Interviewer: The target is a histidine kinase from Bacteroidota: MKCSILIVEDNFIIQMFLEEILLGCGEHTVKTANNAAKALQVLEDFKPHVILMDIGIGPGLDGIEVAEIIKEKYNIPIVFLTGNSDQATIVRAHKADPIHFIFKPIDECKLLTEFAVIEEKLVELSFM

The starting nanobody, numbered sequentially, is: QVQLQESGGGLVQAGGSLRLSCTTSGLISSIKGYSWFRQAPGEEREFVGAIRVRDGTTDYADSVKGRFTISRDNAKNTFYLQMNSLKTEDTAVYYCAAYILRRRSRIPLIAYWGQGTQVTVSS

Designer: All structures and binding changes here are computed predictions, unconfirmed by measurement.

Interviewer: Binder R54, in CDR2, forms a salt bridge with target E19 and touches L23. Binder Y99, in CDR3, lies against target F12, I13 and M16. Would R54→M/Y99→I outcompete the starting design?

Designer: No, plausibly it would lose badly. No reliable pose emerges. Losing the charge pair, the aromatic cover or both could be responsible.

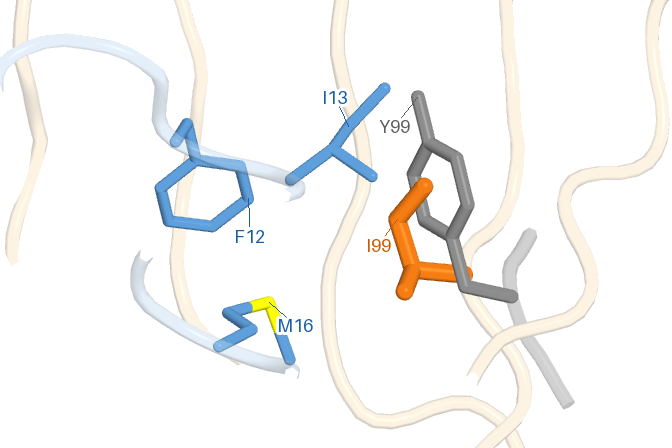
Y99→I beside target F12, I13 and M16, with the old side chain gray, the new orange and target residues blue. Dashes in these pictures mark polar contacts in a single prediction; some don't hold up in repeat predictions, and the text doesn't count them.

Interviewer: Binder R52 touches target F12 and M16 and pairs with E19, while binder L101 touches target I21. What happens with R52→F/L101→Y?

Designer: Predicted binding gets much weaker, with no dependable pose. Phenylalanine cannot keep the salt bridge, which may contribute.

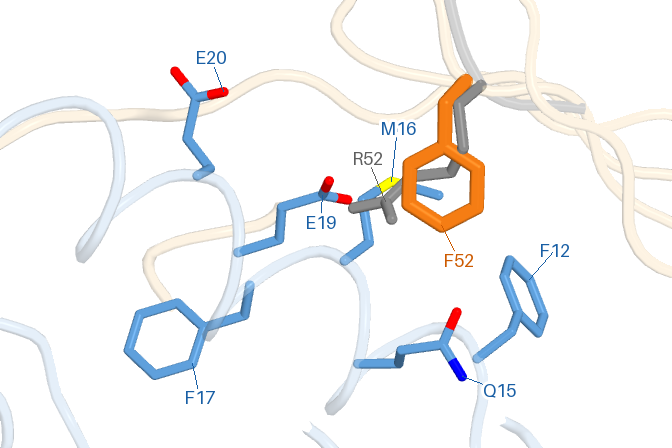
R52→F near target F12, M16 and E19.

Interviewer: Binder Y99 covers hydrophobic target residues, whereas R102 has no steady partner. Would Y99→V/R102→L compromise the hold?

Designer: Yes, it is predicted to weaken. Valine may cover that patch less well, but the binder's placement is too uncertain to tell.

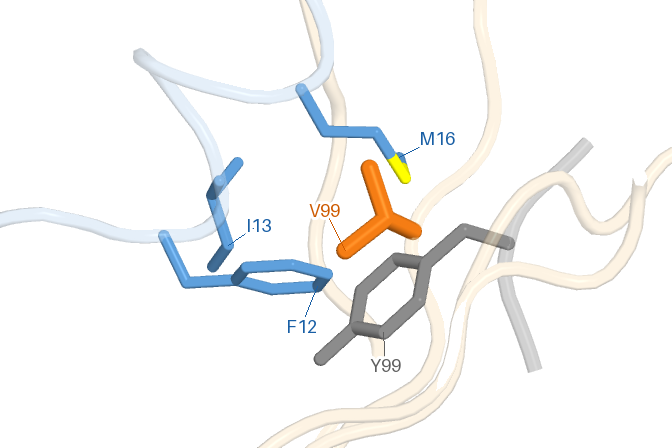
Y99→V beside target F12, I13 and M16.

Interviewer: Binder G33, in CDR1, grazes target M16, which binder R52 also contacts. Could G33→T/R52→Q cost some grip?

Designer: Yes, the modelled grip loosens greatly, leaving no convincing pose. Threonine may crowd the target helix, and glutamine lacks the charge to pair with target E19.

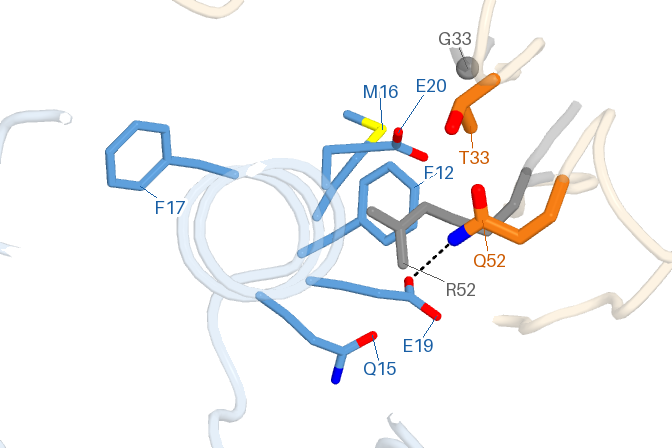
G33→T/R52→Q near target F12, M16 and E19.

Interviewer: Binder R104 makes a backbone hydrogen bond to target E108, binder R106 has no stable contact, and binder L109 meets target I13, M16 and F17. Would R104→G/R106→S/L109→Y outcompete the starting design?

Designer: Yes, it is predicted to, and it becomes the current lead. Binder Y109 rests on target I13 and F17, binder S106 skims target P105, I106 and D107, and binder G104 loses the hydrogen bond. An aromatic ring may suit that hydrophobic surface, though no mutation earns credit alone.

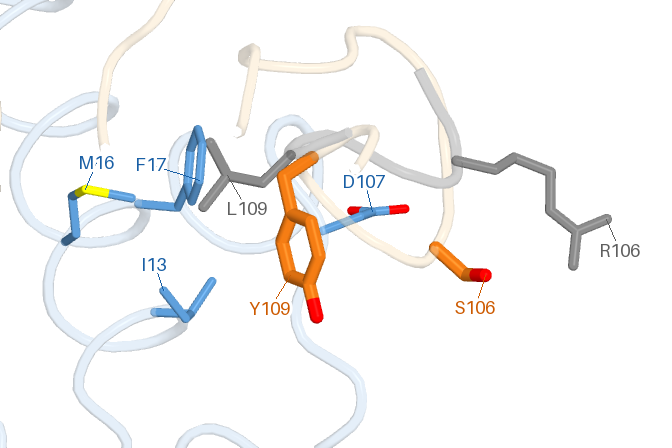
L109→Y/R106→S with target I13, M16, F17 and D107.

Interviewer: Binder R54 contacts target E19 and L23, and binder S106 skims the target loop. What happens if we go with R54→Y/S106→H?

Designer: Computed binding falls sharply, and no clear pose remains. Losing the arginine's charge may again hurt, or histidine may fit poorly.

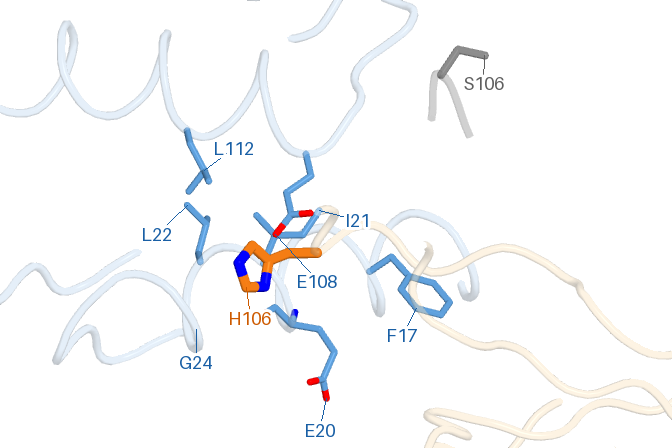
S106→H laid onto the earlier pose, near target F17, E20, I21 and E108.

Interviewer: Binder K32 touches target F17 and pairs with E20, while binder V53 has no steady partner. Would K32→S/V53→R compromise the hold?

Designer: Unlikely; the predicted hold stays about the same, so the lead stands. Binder S32 touches target M16 and hydrogen-bonds to E20, perhaps offsetting the lost salt bridge. Binder R53 finds no lasting contact.

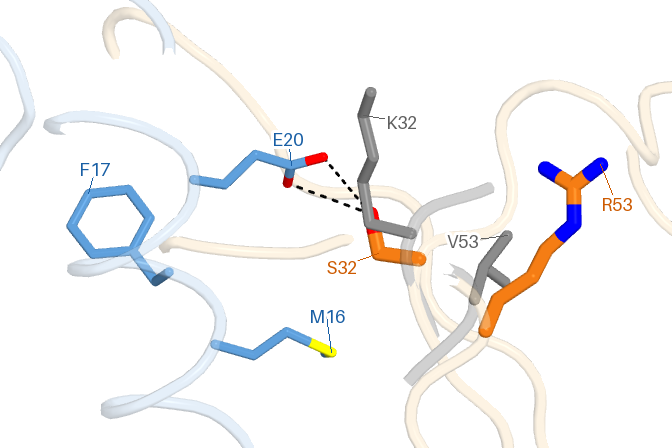
K32→S/V53→R with target M16, F17 and E20.

Interviewer: Binder R52 now contacts target F12, M16 and E19 and hydrogen-bonds to Q15 and T32. Binder L101 touches target F17 and I21. Could R52→K/L101→F cost some grip?

Designer: No, the modelled grip tightens, making this the current lead. Lysine keeps the same partners, while binder F101 lies against target F17 and E20. Aromatic packing could explain the gain, but lysine may also fit better.

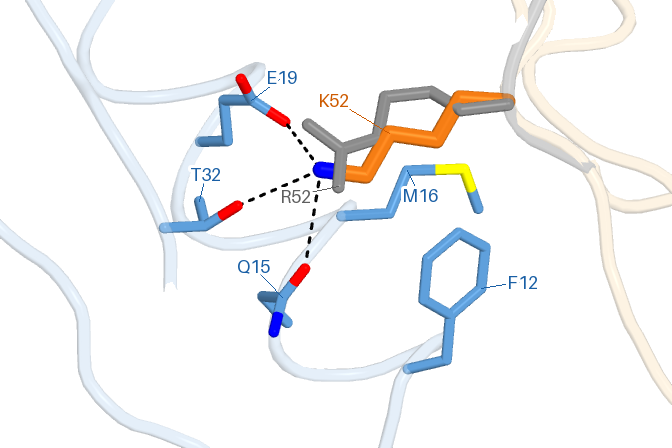
R52→K among target F12, Q15, M16, E19 and T32.

Interviewer: Binder Y99 now rests on target I13 alone, and binder A111 has no stable contact. Would Y99→V/A111→Y outcompete the current lead?

Designer: Plausibly not; they look evenly matched in the predictions. Both new residues touch target I13, and gains elsewhere include a salt bridge from binder K32 to target E20. The added tyrosine may compensate for the one removed.

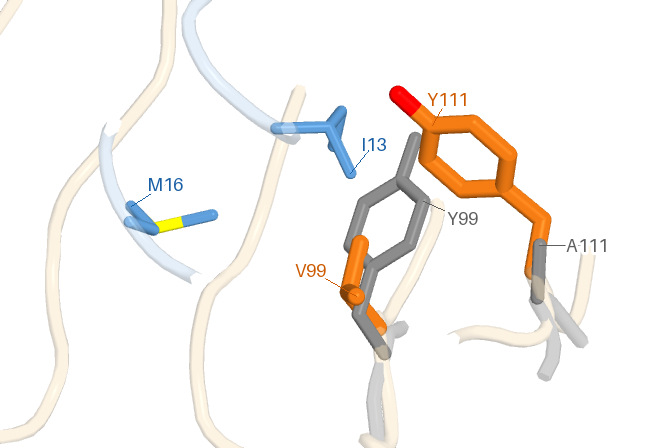
Y99→V/A111→Y beside target I13 and M16.

Interviewer: Binder K52 has both polar and hydrophobic partners, while R102 and A111 have no steady ones. What happens with K52→A/R102→L/A111→Y?

Designer: Nothing really; predicted binding is roughly unchanged, and the lead stays. Alanine keeps target F12 and M16 but loses the polar bonds. Leucine grazes target F17, and tyrosine meets target I13. These and other new contacts may make up for the missing salt bridge.

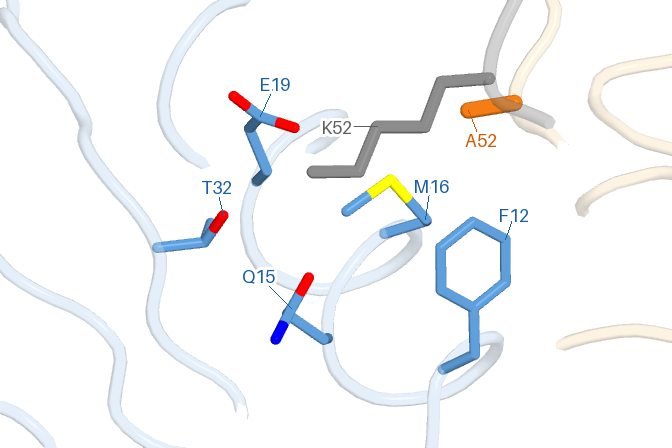
K52→A among target F12, Q15, M16, E19 and T32.

Interviewer: Binder K52 hydrogen-bonds to target Q15 and T32, and binder S106 brushes target D107. Would K52→R/S106→Y compromise the hold?

Designer: Yes, a weaker hold is expected. Arginine keeps its salt bridge but lacks those hydrogen bonds, and tyrosine rests on target P105. Arginine makes those bonds in an earlier design, so the surroundings probably matter.

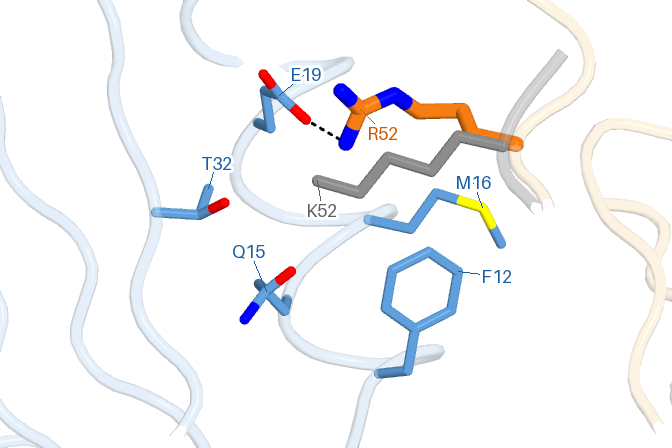
K52→R among target F12, Q15, M16, E19 and T32.

Interviewer: Binder R102 lacks a steady partner, and binder S105 just reaches target D107. Could R102→S/S105→N cost some grip?

Designer: No, the predicted grip tightens, and this becomes the current lead. Both new residues only brush target D107, and binder D59 loses its hydrogen bond to target N34. The contacts don't explain the improvement.

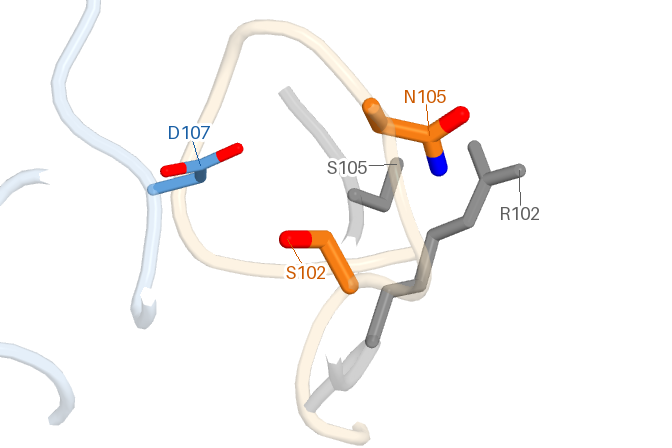
R102→S/S105→N near target D107, with the old binder laid onto the new pose.

Interviewer: Binder S102 brushes target D107, and binder I107 skims target I106 and D107. Would S102→L/I107→A outcompete the current lead?

Designer: Plausibly not; they are modelled as about equal. Leucine grazes target F17 and E108, while alanine has no lasting contact. Gains and losses elsewhere may cancel.

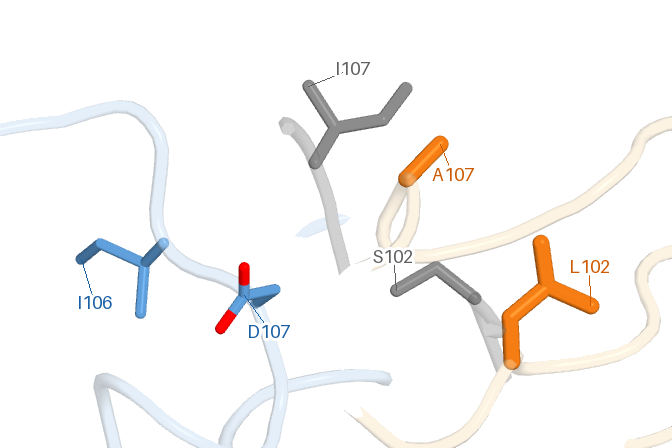
S102→L/I107→A near target I106 and D107.

Interviewer: Binder K52 contacts target F12, M16 and E19, while binder I107 skims the target loop. What happens with K52→R/I107→R?

Designer: Predicted binding gets weaker. Binder R52 keeps target M16 and E19 but loses F12, and binder R107 still only skims the loop. Both returns to arginine fare worse, suggesting lysine fits better, though neither isolates it.

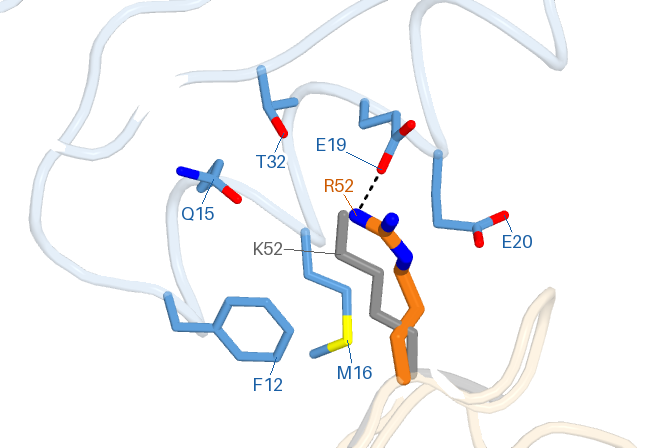
K52→R near target F12, M16 and E19.

Interviewer: Binder G33 grazes target M16, and binder A111 has no steady partner. Would G33→A/A111→Y compromise the hold?

Designer: Yes, the predicted loss is large. Alanine presses on target F12 and M16, tyrosine grazes target I13, and the pose shifts, breaking binder R54's salt bridge, now with target E20. Even a methyl group may be too much at position 33, though tyrosine could share the blame.

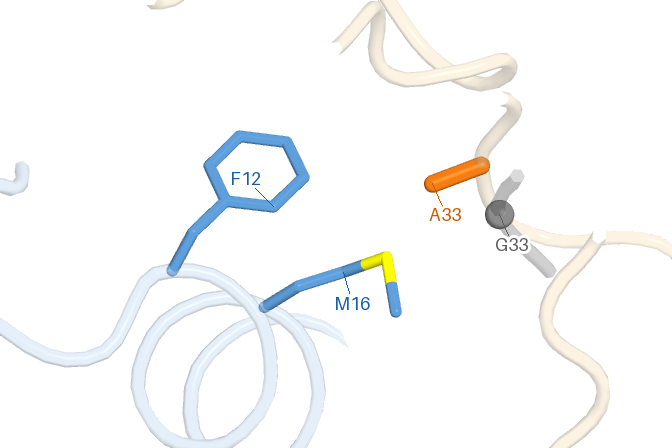
G33→A beside target F12 and M16.

Interviewer: Binder N105 brushes target D107, while binder A111 remains unengaged. Could N105→S/A111→Y cost some grip?

Designer: Yes, the computed grip loosens greatly. Serine has no steady contact, tyrosine meets target I13, and the pose shifts again. Asparagine may support CDR3's shape, or tyrosine, tolerated earlier, may suit this lead poorly.

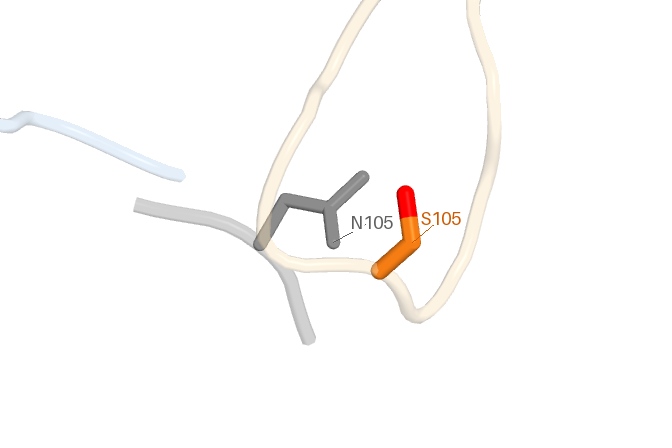
N105→S, with no target residue close enough to draw.

Interviewer: Binder G33 and I100 lightly touch target M16 and F17, respectively. Would G33→K/I100→E outcompete the current lead?

Designer: No, it is predicted to lose heavily, with no trustworthy pose. Both mutations put charges beside hydrophobic residues, where shedding water is probably costly, and lysine may lack room.

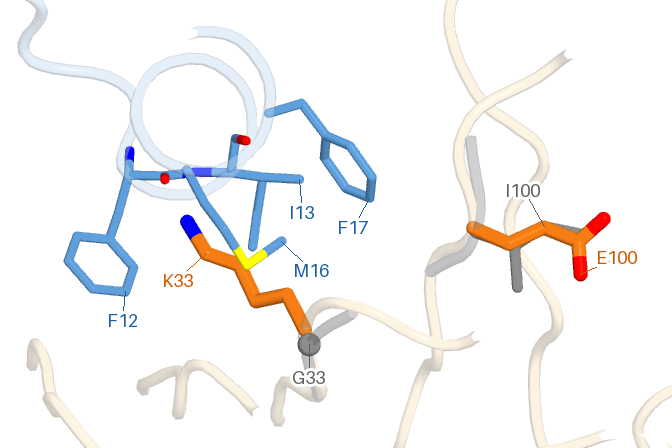
G33→K/I100→E laid onto the earlier pose, near target F12, I13, M16 and F17.

Interviewer: Which design is best overall?

Designer: The one carrying R52→K/L101→F/R102→S/R104→G/S105→N/R106→S/L109→Y. It is predicted to bind far better than the start, with moderate confidence in its interface: QVQLQESGGGLVQAGGSLRLSCTTSGLISSIKGYSWFRQAPGEEREFVGAIKVRDGTTDYADSVKGRFTISRDNAKNTFYLQMNSLKTEDTAVYYCAAYIFSRGNSIPYIAYWGQGTQVTVSS

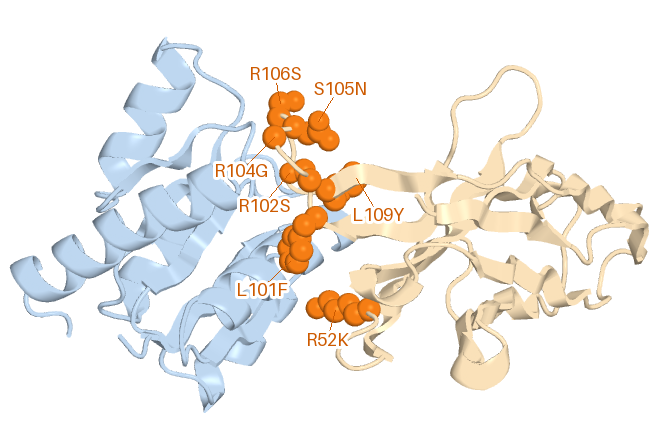
The final complex, with the target pale blue, the binder pale orange and side chains that differ from the start as orange spheres.

Interviewer: What does this target want from a binder?

Designer: The predictions favor covering the target's helical hydrophobic patch. Binder Y99, F101, P108 and Y109 supply rings around target F17, with the tyrosines also reaching I13. Binder A50, K52, T57 and D59 surround target F12.

They also favor positive charges beside the patch: binder K52 pairs with target E19, and binder R54 with target E20. Lysine looks preferable to arginine at 52, although alanine is tolerated alongside other mutations. In CDR3, glycine or small polar residues at 102 and 104 to 106 accompany the gains.

Keep glycine at binder position 33 and arginine at 54, avoid charges against the hydrophobic patch, and be wary of tyrosine at 111. Each preference is an inference from mutations made in combination.